# Nanobody variants against a Salinibacterium DUF1330 protein

The starting design is a 122-residue nanobody that sits with all three complementarity-determining regions (CDRs) against its target, a DUF1330 domain-containing protein from Salinibacterium. All structures and binding effects described here are computed, not measured.

Target sequence: MIISCCVLFWAHPGLEADLSRYIDTVVDLEIEHGATVRYRGLTDATDDQPLEVHILEFPNEDMLSNFMGDERRVTMDPERQRVIAKIEIMQLTRQPVPAPRAPELPEPELPESELTR

Starting design: QVQLVESGGALVQPGGSLRLSCAASGFNNRLYDDRWYRQAPGKEREWVAGIEALTGKTSYEDSVEGRFTISRDDARNTVYLQMNSLKPEDTAVYYCTKTKVRFGNGPPEKYWGQGTQVTVSS

Structure prediction before any mutation:
Amino acid sequence: MIISCCVLFWAHPGLEADLSRYIDTVVDLEIEHGATVRYRGLTDATDDQPLEVHILEFPNEDMLSNFMGDERRVTMDPERQRVIAKIEIMQLTRQPVPAPRAPELPEPELPESELTR
Amino acid sequence: QVQLVESGGALVQPGGSLRLSCAASGFNNRLYDDRWYRQAPGKEREWVAGIEALTGKTSYEDSVEGRFTISRDDARNTVYLQMNSLKPEDTAVYYCTKTKVRFGNGPPEKYWGQGTQVTVSS
């Protein structure tokens, strides 16, 4: 079963660039383990906003688990704790987006009084 | 075969400290939330502390917050509970658990250790 998540990362004040560099490394490793990064957004991080917002997918639990257990990821835990002030993860279920409808063009209606001509 | 084994329980004086360990074996992945529970004589088992598998976020029951710290050593597959400023009301059998993170509909998957006795007394 595909694992879909939204991940929110907050940086400690002054460590925004460091957090993004750490995230670059983590994203490379996630992709190596089969993840698809659907979206990676950077905010201006004002007023308690997260610095980065990700939508990502792993093909299954085993691949997510392999990523979580990769020694390179485990070795980076001190840097993770240094730069991440907060992390939140939400599991997602795909909600279909309605297909666009063809434009509804009104048929011109001629008033009956205009048809006498 | 999966197994959780607690250790580190002891008799200790009020104000003392203990570190409990929970060694895990036979688990083939890391998609489990880790929690500590305790049960005092004549009382219901109560949740004490936890670590979320996906985020690493820790949480604590109000009466132990600031005194107890849960941690995890991934290389040794071991979860710890550091208990400081122990009080007589902390006397209980302490259990560690692993609960599988769910990614759909399925029965809960939860494993318990056998427990380790902590006694806080003069």
């Amino acid at each position: 079963m595909i694992i879909s998540c939204c991940v929110l990362f907050w940086a400690h004040p002054g460590l925004e660039a460091d957090l993004s560099r750490y995230i670059d490394t983590v994203v490379d490793l996630e992709i190596e383990h089969g993840a698809t990064v659907r979206y990676r957004g950077l905010t201006d991080a004002t007023d308690d906003q997260p610095l980065e917002v990700h939508i990502l997918e792993f093909p299954n639990e085993d691949m997510l688990s392999n990523f979580m257990g990769d020694e390179r990821r485990v070795t980076m835990d001190p840097e993770r704790q240094r730069v991440i002030a907060k992390i939140e993860i939400m599991q997602l279920t795909r909600q279909p987006v309605p297909a666009p409808r063809a434009p509804e063009l009104p048929e011109p209606e001629l008033p009956e009084s205009e048809l006498t001509r | 075969q999966v197994q959780l084994v607690e250790s580190g329980g002891a008799l200790v004086q009020p104000g003392g400290s203990l570190r409990l360990s929970c060694a895990a074996s036979g688990f083939n992945n890391r998609l489990y939330d880790d929690r500590w529970y305790r049960q005092a004589p004549g009382k219901e088992r109560e949740w004490v502390a936890g670590i979320e598998a996906l985020t690493g976020k820790t949480s604590y029951e109000d009466s132990v917050e600031g005194r107890f710290t849960i941690s995890r050593d991934d290389a040794r597959n071991t979860v710890y509970l550091q208990m400081n400023s122990l009080k007589p009301e902390d006397t209980a059998v302490y259990y560690c658990t692993k609960t599988k993170v769910r990614f759909g509909n399925g029965p809960p998957e939860k494993y318990w250790g056998q427990g380790t006795q902590v006694t806080v007394s003069s």

Numbering is sequential along each chain, not by an antibody scheme. In CDR1, Asn29, Arg30 and Leu31 lie along a helical stretch of the target from Glu61 to Gly69. In CDR2, Leu54 and Thr55 meet the target's strand residue Ile89. In CDR3, Lys100 forms a salt bridge with target Glu61, Arg102 makes a backbone hydrogen bond with target Gln91, and Phe103 rests between helix and strands.

## Round 1: asparagine 29 to serine

This CDR1 mutation is predicted to be neutral, and the starting design is retained. Ser29 gives up the contact that Asn29 makes with target Ser65, and binder Arg30 loses its backbone hydrogen bond to the same residue. Neither interaction appears essential.

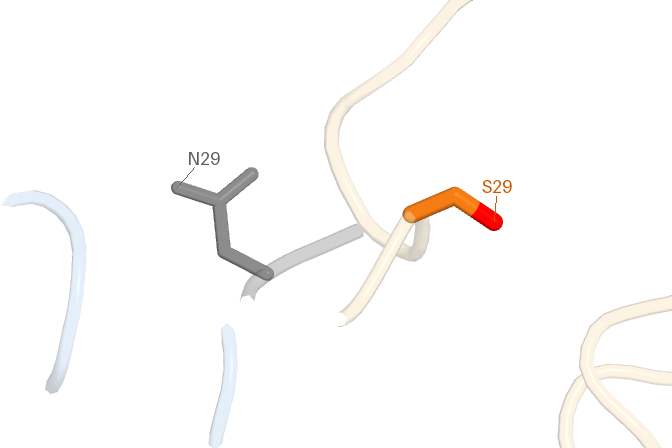
Asparagine 29 to serine, with the old binder laid onto the new pose, the old side chain gray and the new one orange; target residues, blue elsewhere, are too distant to draw. Dashes in these pictures mark polar contacts in a single prediction; the discussion ignores those that don't recur across predictions.

## Round 2: leucine 31 to aspartate

Predicted affinity decreases sharply. Leu31 lies against Glu61, Leu64 and Ser65 of the target helix, whereas the aspartate variant cannot be placed reliably. Aspartate probably both removes nonpolar contact and brings a negative charge near target Glu61.

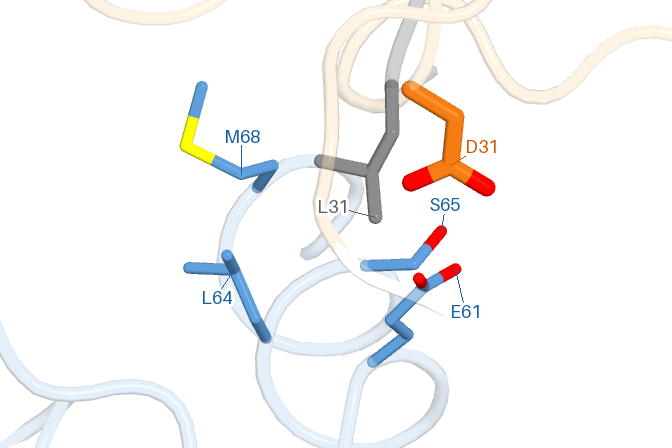
Leucine 31 to aspartate, overlaid on the earlier pose, with target Glu61, Leu64, Ser65 and Met68.

## Round 3: leucine 31 to phenylalanine

An aromatic ring here is also predicted to be strongly deleterious. Leucine's fit against the helix gives way to an uncertain binding mode. Since phenylalanine is hydrophobic too, size and shape seem to matter as well.

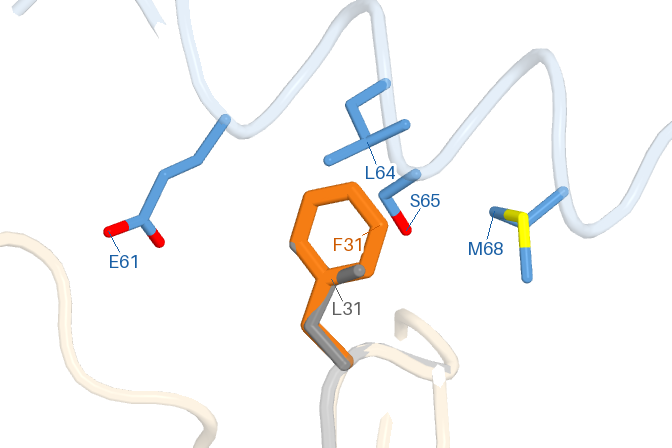
Leucine 31 to phenylalanine, overlaid on the earlier pose, with target Glu61, Leu64, Ser65 and Met68.

## Round 4: phenylalanine 103 to histidine

This CDR3 mutation causes a large decrease in predicted affinity. Phe103 contacts target Ile3, Glu61, Leu64 and Gln91, but the variant has no dependable pose. The smaller, more polar ring is probably a poor partner for the two aliphatic residues.

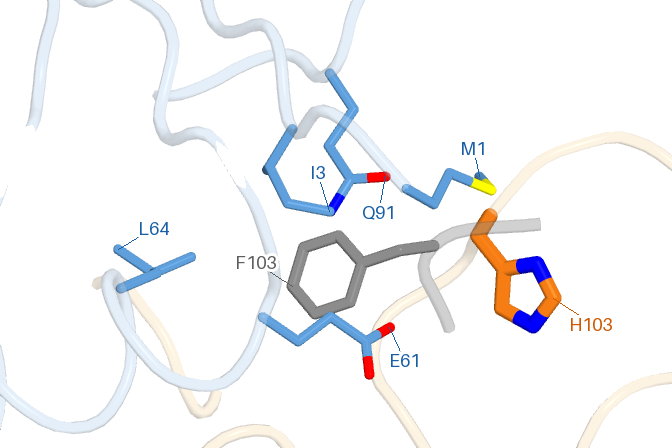
Phenylalanine 103 to histidine, with target Met1, Ile3, Glu61, Leu64 and Gln91.

## Round 5: leucine 54 to glutamate

Glutamate at this CDR2 position is predicted to be highly deleterious. Leu54 makes a hydrophobic contact with target Ile89, and the mutated complex cannot be modelled with confidence. The cost of burying a carboxylate against isoleucine is a plausible cause.

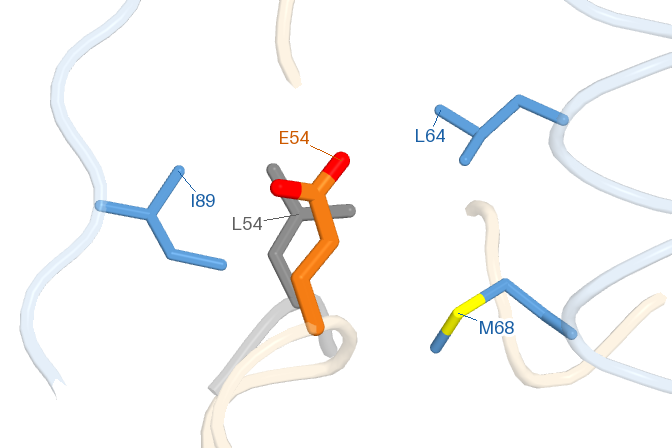
Leucine 54 to glutamate, overlaid on the earlier pose, with target Leu64, Met68 and Ile89.

## Round 6: threonine 55 to methionine

Predicted affinity falls far below that of the starting design. Thr55 touches target Ile89 and makes a backbone hydrogen bond with target Arg80; with methionine, no reliable arrangement emerges. The longer side chain may not fit where compact threonine meets the strand.

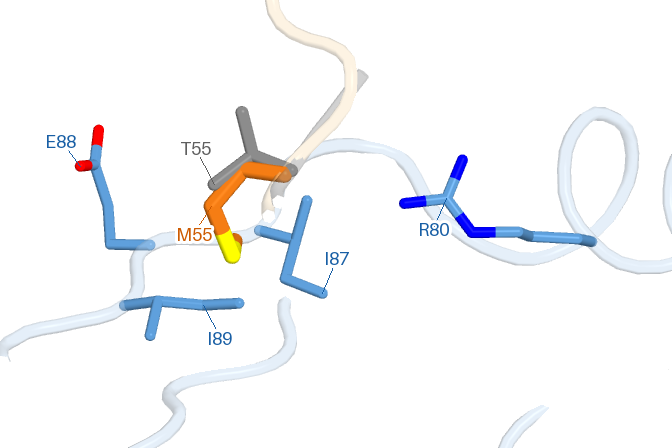
Threonine 55 to methionine, overlaid on the earlier pose, with target Arg80, Ile87, Glu88 and Ile89.

## Round 7: arginine 30 to histidine

This CDR1 mutation is predicted to be beneficial and gives the best design so far. His30 keeps arginine's backbone hydrogen bond to target Ser65 and its contact with target Gly69. It lacks the contact with target Met68 in this model, and binder Asn29 loosens from target Ser65. The contacts do not explain the gain.

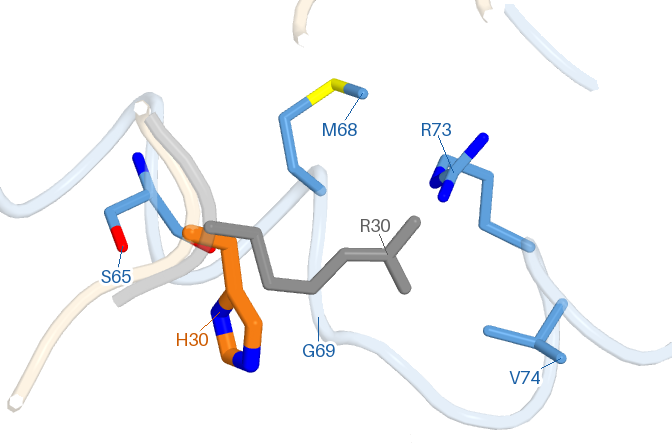
Arginine 30 to histidine, with target Ser65, Met68, Gly69, Arg73 and Val74.

## Round 8: glycine 104 to asparagine

Predicted affinity increases, and Asn104 is carried forward with His30. Glycine at this CDR3 position only grazes target Met1 and Gln91. Asparagine rests against Met1 and hydrogen-bonds to the backbone of target Ile2, so its amide probably helps secure CDR3 to the target's N-terminal loop.

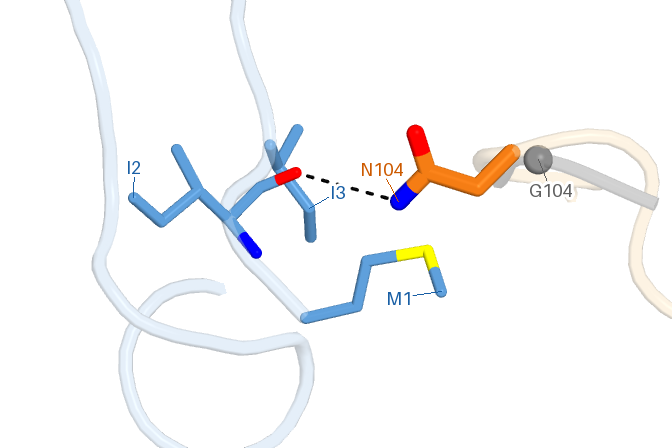
Glycine 104 to asparagine, with target Met1, Ile2 and Ile3.

## Round 9: asparagine 29 to tyrosine

The predicted effect is neutral, so tyrosine is not kept. Asn29 only brushes target Ser65, and Tyr29 finds no lasting partner. Binder His30 loses its hydrogen bond to Ser65 while binder Asn28 gains one. Binder Leu54 also gains contact with target Ile89, and framework Asp74 forms a salt bridge with target Arg73. These changes may offset one another.

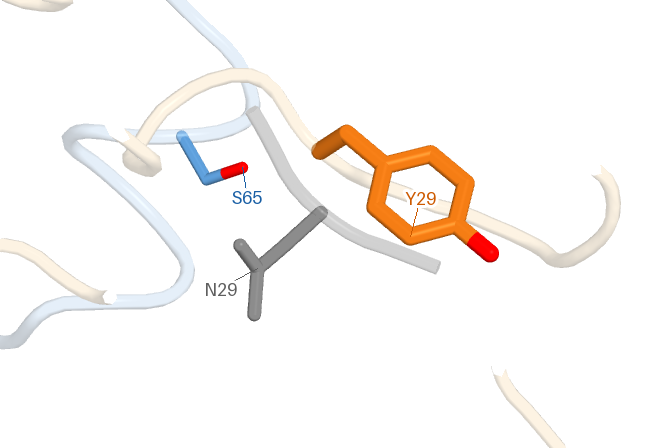
Asparagine 29 to tyrosine, with target Ser65.

## Round 10: phenylalanine 103 to glutamine

Relative to the best design so far, predicted affinity decreases greatly. Gln103 holds none of the ring's contacts with target Ile3, Glu61, Leu64 and Gln91. Hydrogen bonds from binder Arg102 to target Gln91 and from binder Asn104 to target Ile2 also disappear, suggesting that the ring positions its CDR3 neighbours.

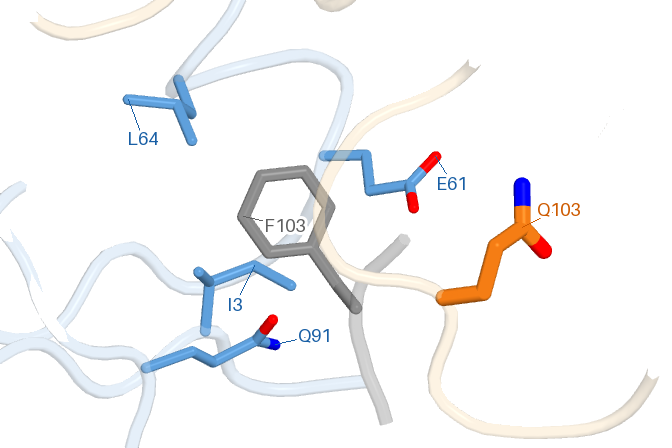
Phenylalanine 103 to glutamine, with target Ile3, Glu61, Leu64 and Gln91.

## Round 11: phenylalanine 103 to asparagine

The shorter amide is likewise predicted to be strongly deleterious, and the binder's placement becomes uncertain. Asparagine presumably lacks the reach and nonpolar surface with which phenylalanine spans target Ile3 and Leu64.

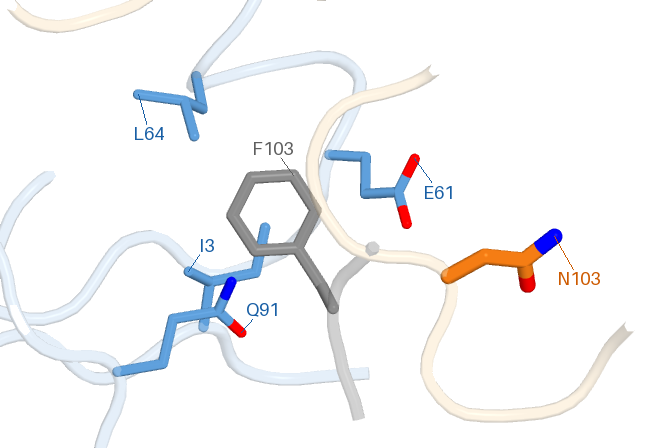
Phenylalanine 103 to asparagine, overlaid on the earlier pose, with target Ile3, Glu61, Leu64 and Gln91.

## Round 12: phenylalanine 103 to glutamate

A steep decrease in predicted affinity follows, with no well-defined pose. Repulsion from target Glu61 may contribute. However, the uncharged replacements also fare badly, so loss of the large hydrophobic ring is the likelier common cause.

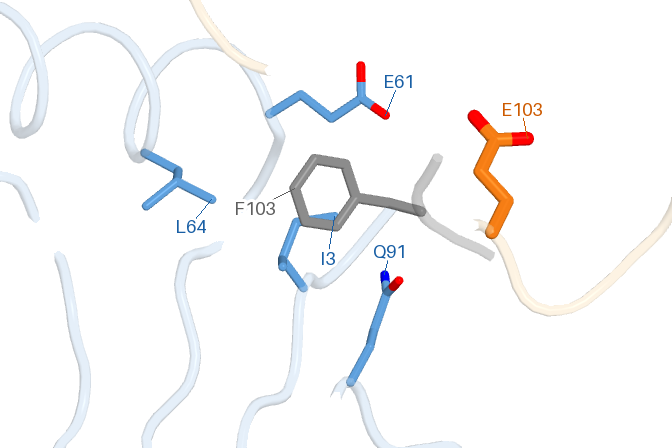
Phenylalanine 103 to glutamate, with target Ile3, Glu61, Leu64 and Gln91.

## Round 13: glycine 56 to phenylalanine

This CDR2 mutation is predicted to be beneficial and joins His30 and Asn104 in the best design so far. Gly56 has no persistent contact, whereas Phe56 lies against the target's helical Arg80, whose flat, charged group can suit an aromatic ring. Binder Leu54 gains contact with target Met68 and Ile89, and binder Thr55 trades its hydrogen bond to Arg80 for contact with target Glu88. The benefit may therefore reflect closer packing across CDR2.

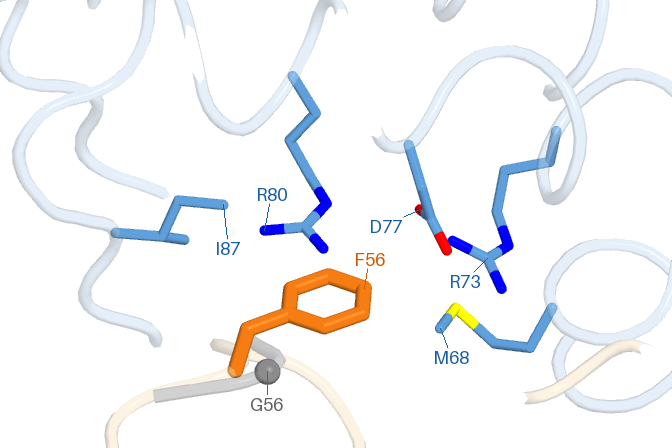
Glycine 56 to phenylalanine, with target Met68, Arg73, Asp77, Arg80 and Ile87.

## Round 14: asparagine 29 to histidine

Predicted affinity is essentially unchanged, and Asn29 stays. Where asparagine skims target Ser65, histidine lies against target Glu61 and Ser65 and hydrogen-bonds to target Asp62. These added contacts may only repay the cost of displacing water from polar groups.

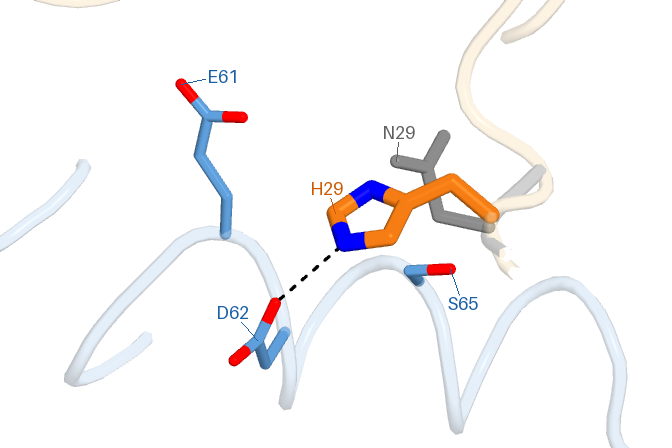
Asparagine 29 to histidine, with target Glu61, Asp62 and Ser65.

## Round 15: leucine 31 to glutamate

The mutation is predicted to be severely deleterious. The pose shifts, and Glu31 touches target Ser65 and Met68, abandoning leucine's contacts with Glu61 and Leu64. Binder His30 exchanges target Ser65 and Gly69 for Val74, and the salt bridge from binder Asp74 to target Arg73 breaks. New CDR3 hydrogen bonds to target Glu61 and Gln91 do not compensate. As with aspartate, an acid seems ill suited to this partly nonpolar, partly acidic patch.

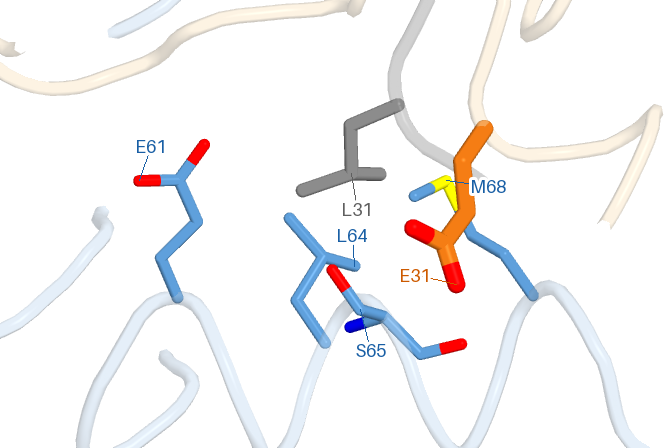
Leucine 31 to glutamate, with target Glu61, Leu64, Ser65 and Met68.

## Round 16: asparagine 104 to isoleucine

Predicted affinity decreases by a wide margin. Isoleucine leaves target Met1, cannot reproduce the side-chain hydrogen bond to target Ile2, and only grazes target Ile3, Glu61, Leu64 and Gln91. In the shifted pose, CDR2 gains contacts with target Arg73 and Arg80, but binder Thr55 leaves the target strand from Ile87 to Ile89. The amide thus appears to help orient the whole binder.

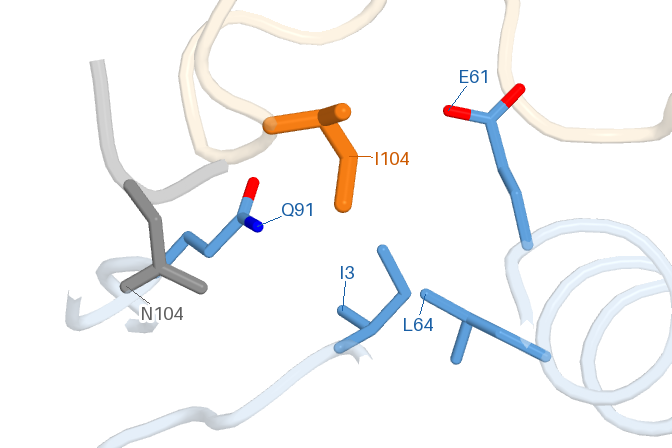
Asparagine 104 to isoleucine, with the old binder laid onto the new pose, and target Ile3, Glu61, Leu64 and Gln91.

## Round 17: phenylalanine 56 to glutamate

This exchange is predicted to be deleterious. Glu56 still lies against target Arg80 and forms salt bridges with it and target Arg73, but sits near the like charge of target Asp77. Binder His30 and Leu54 both lose target Met68, and Leu54 also loses target Ile89. Repulsion and lost packing probably outweigh the new ion pairs.

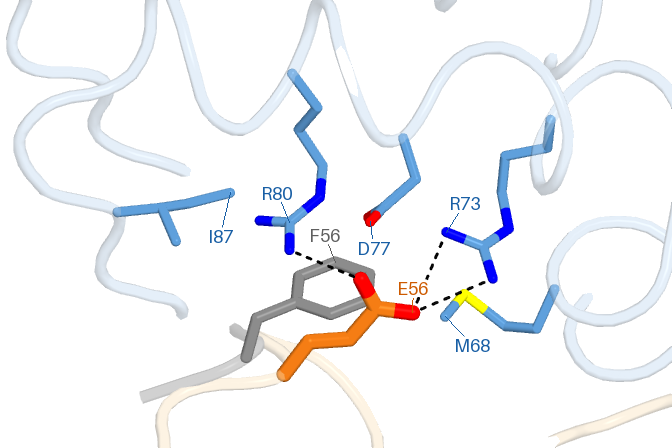
Phenylalanine 56 to glutamate, with target Met68, Arg73, Asp77, Arg80 and Ile87.

## Round 18: leucine 54 to valine

Shortening this side chain greatly decreases predicted affinity. Leu54 bridges target Met68 on the helix and Ile89 on the strand, while the valine variant has no trustworthy placement. Valine is nonpolar but probably too short to span the gap.

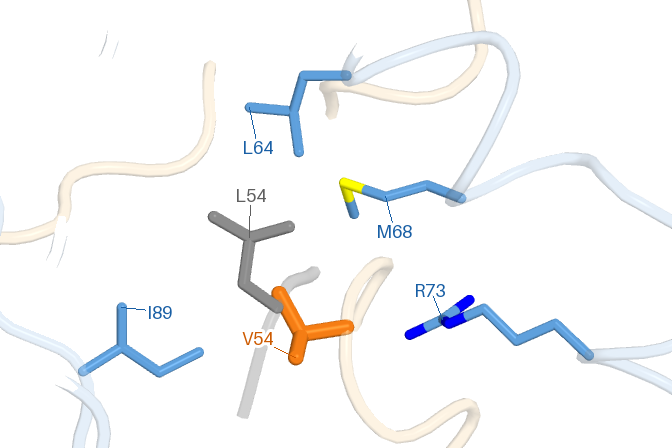
Leucine 54 to valine, with target Leu64, Met68, Arg73 and Ile89.

## The final design and what the target favors

The best design overall comes from round 13 and combines arginine 30 to histidine, glycine 56 to phenylalanine and glycine 104 to asparagine. Its predicted affinity is far above that of the starting design, and its interface is modelled with confidence.

Final design: QVQLVESGGALVQPGGSLRLSCAASGFNNHLYDDRWYRQAPGKEREWVAGIEALTFKTSYEDSVEGRFTISRDDARNTVYLQMNSLKPEDTAVYYCTKTKVRFNNGPPEKYWGQGTQVTVSS

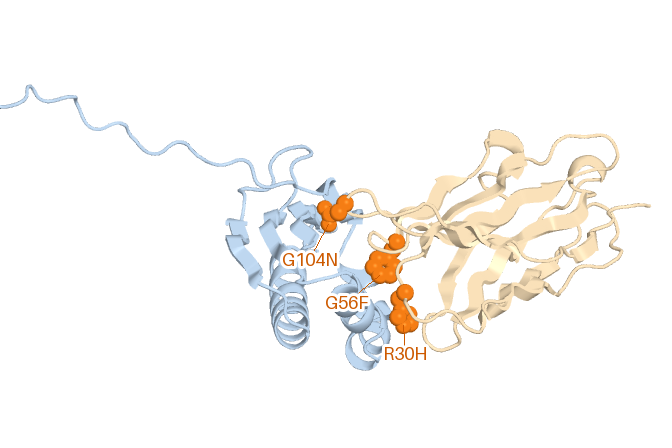
The final complex, with the target pale blue, the binder pale orange and side chains that differ from the start as orange spheres.

The predictions favor a hydrophobic anchor in each CDR: Leu31 against the target helix, Leu54 between target Met68 and Ile89, and Phe103 across target Ile3 and Leu64. Around these, they favor histidine at binder position 30, compact threonine at 55, an aromatic ring at 56 against target Arg80, and asparagine at 104 to bond with the target backbone. Salt bridges from binder Lys100 and Asp74 to target Glu61 and Arg73, respectively, are present but untested by mutation. Binder position 29 tolerates every replacement tried.

The predictions argue against acids at binder positions 31, 54 and 56, polar or charged residues at 103, methionine at 55 and isoleucine at 104. They also disfavor resizing the anchors, as with phenylalanine at 31 or valine at 54, even when hydrophobicity is preserved.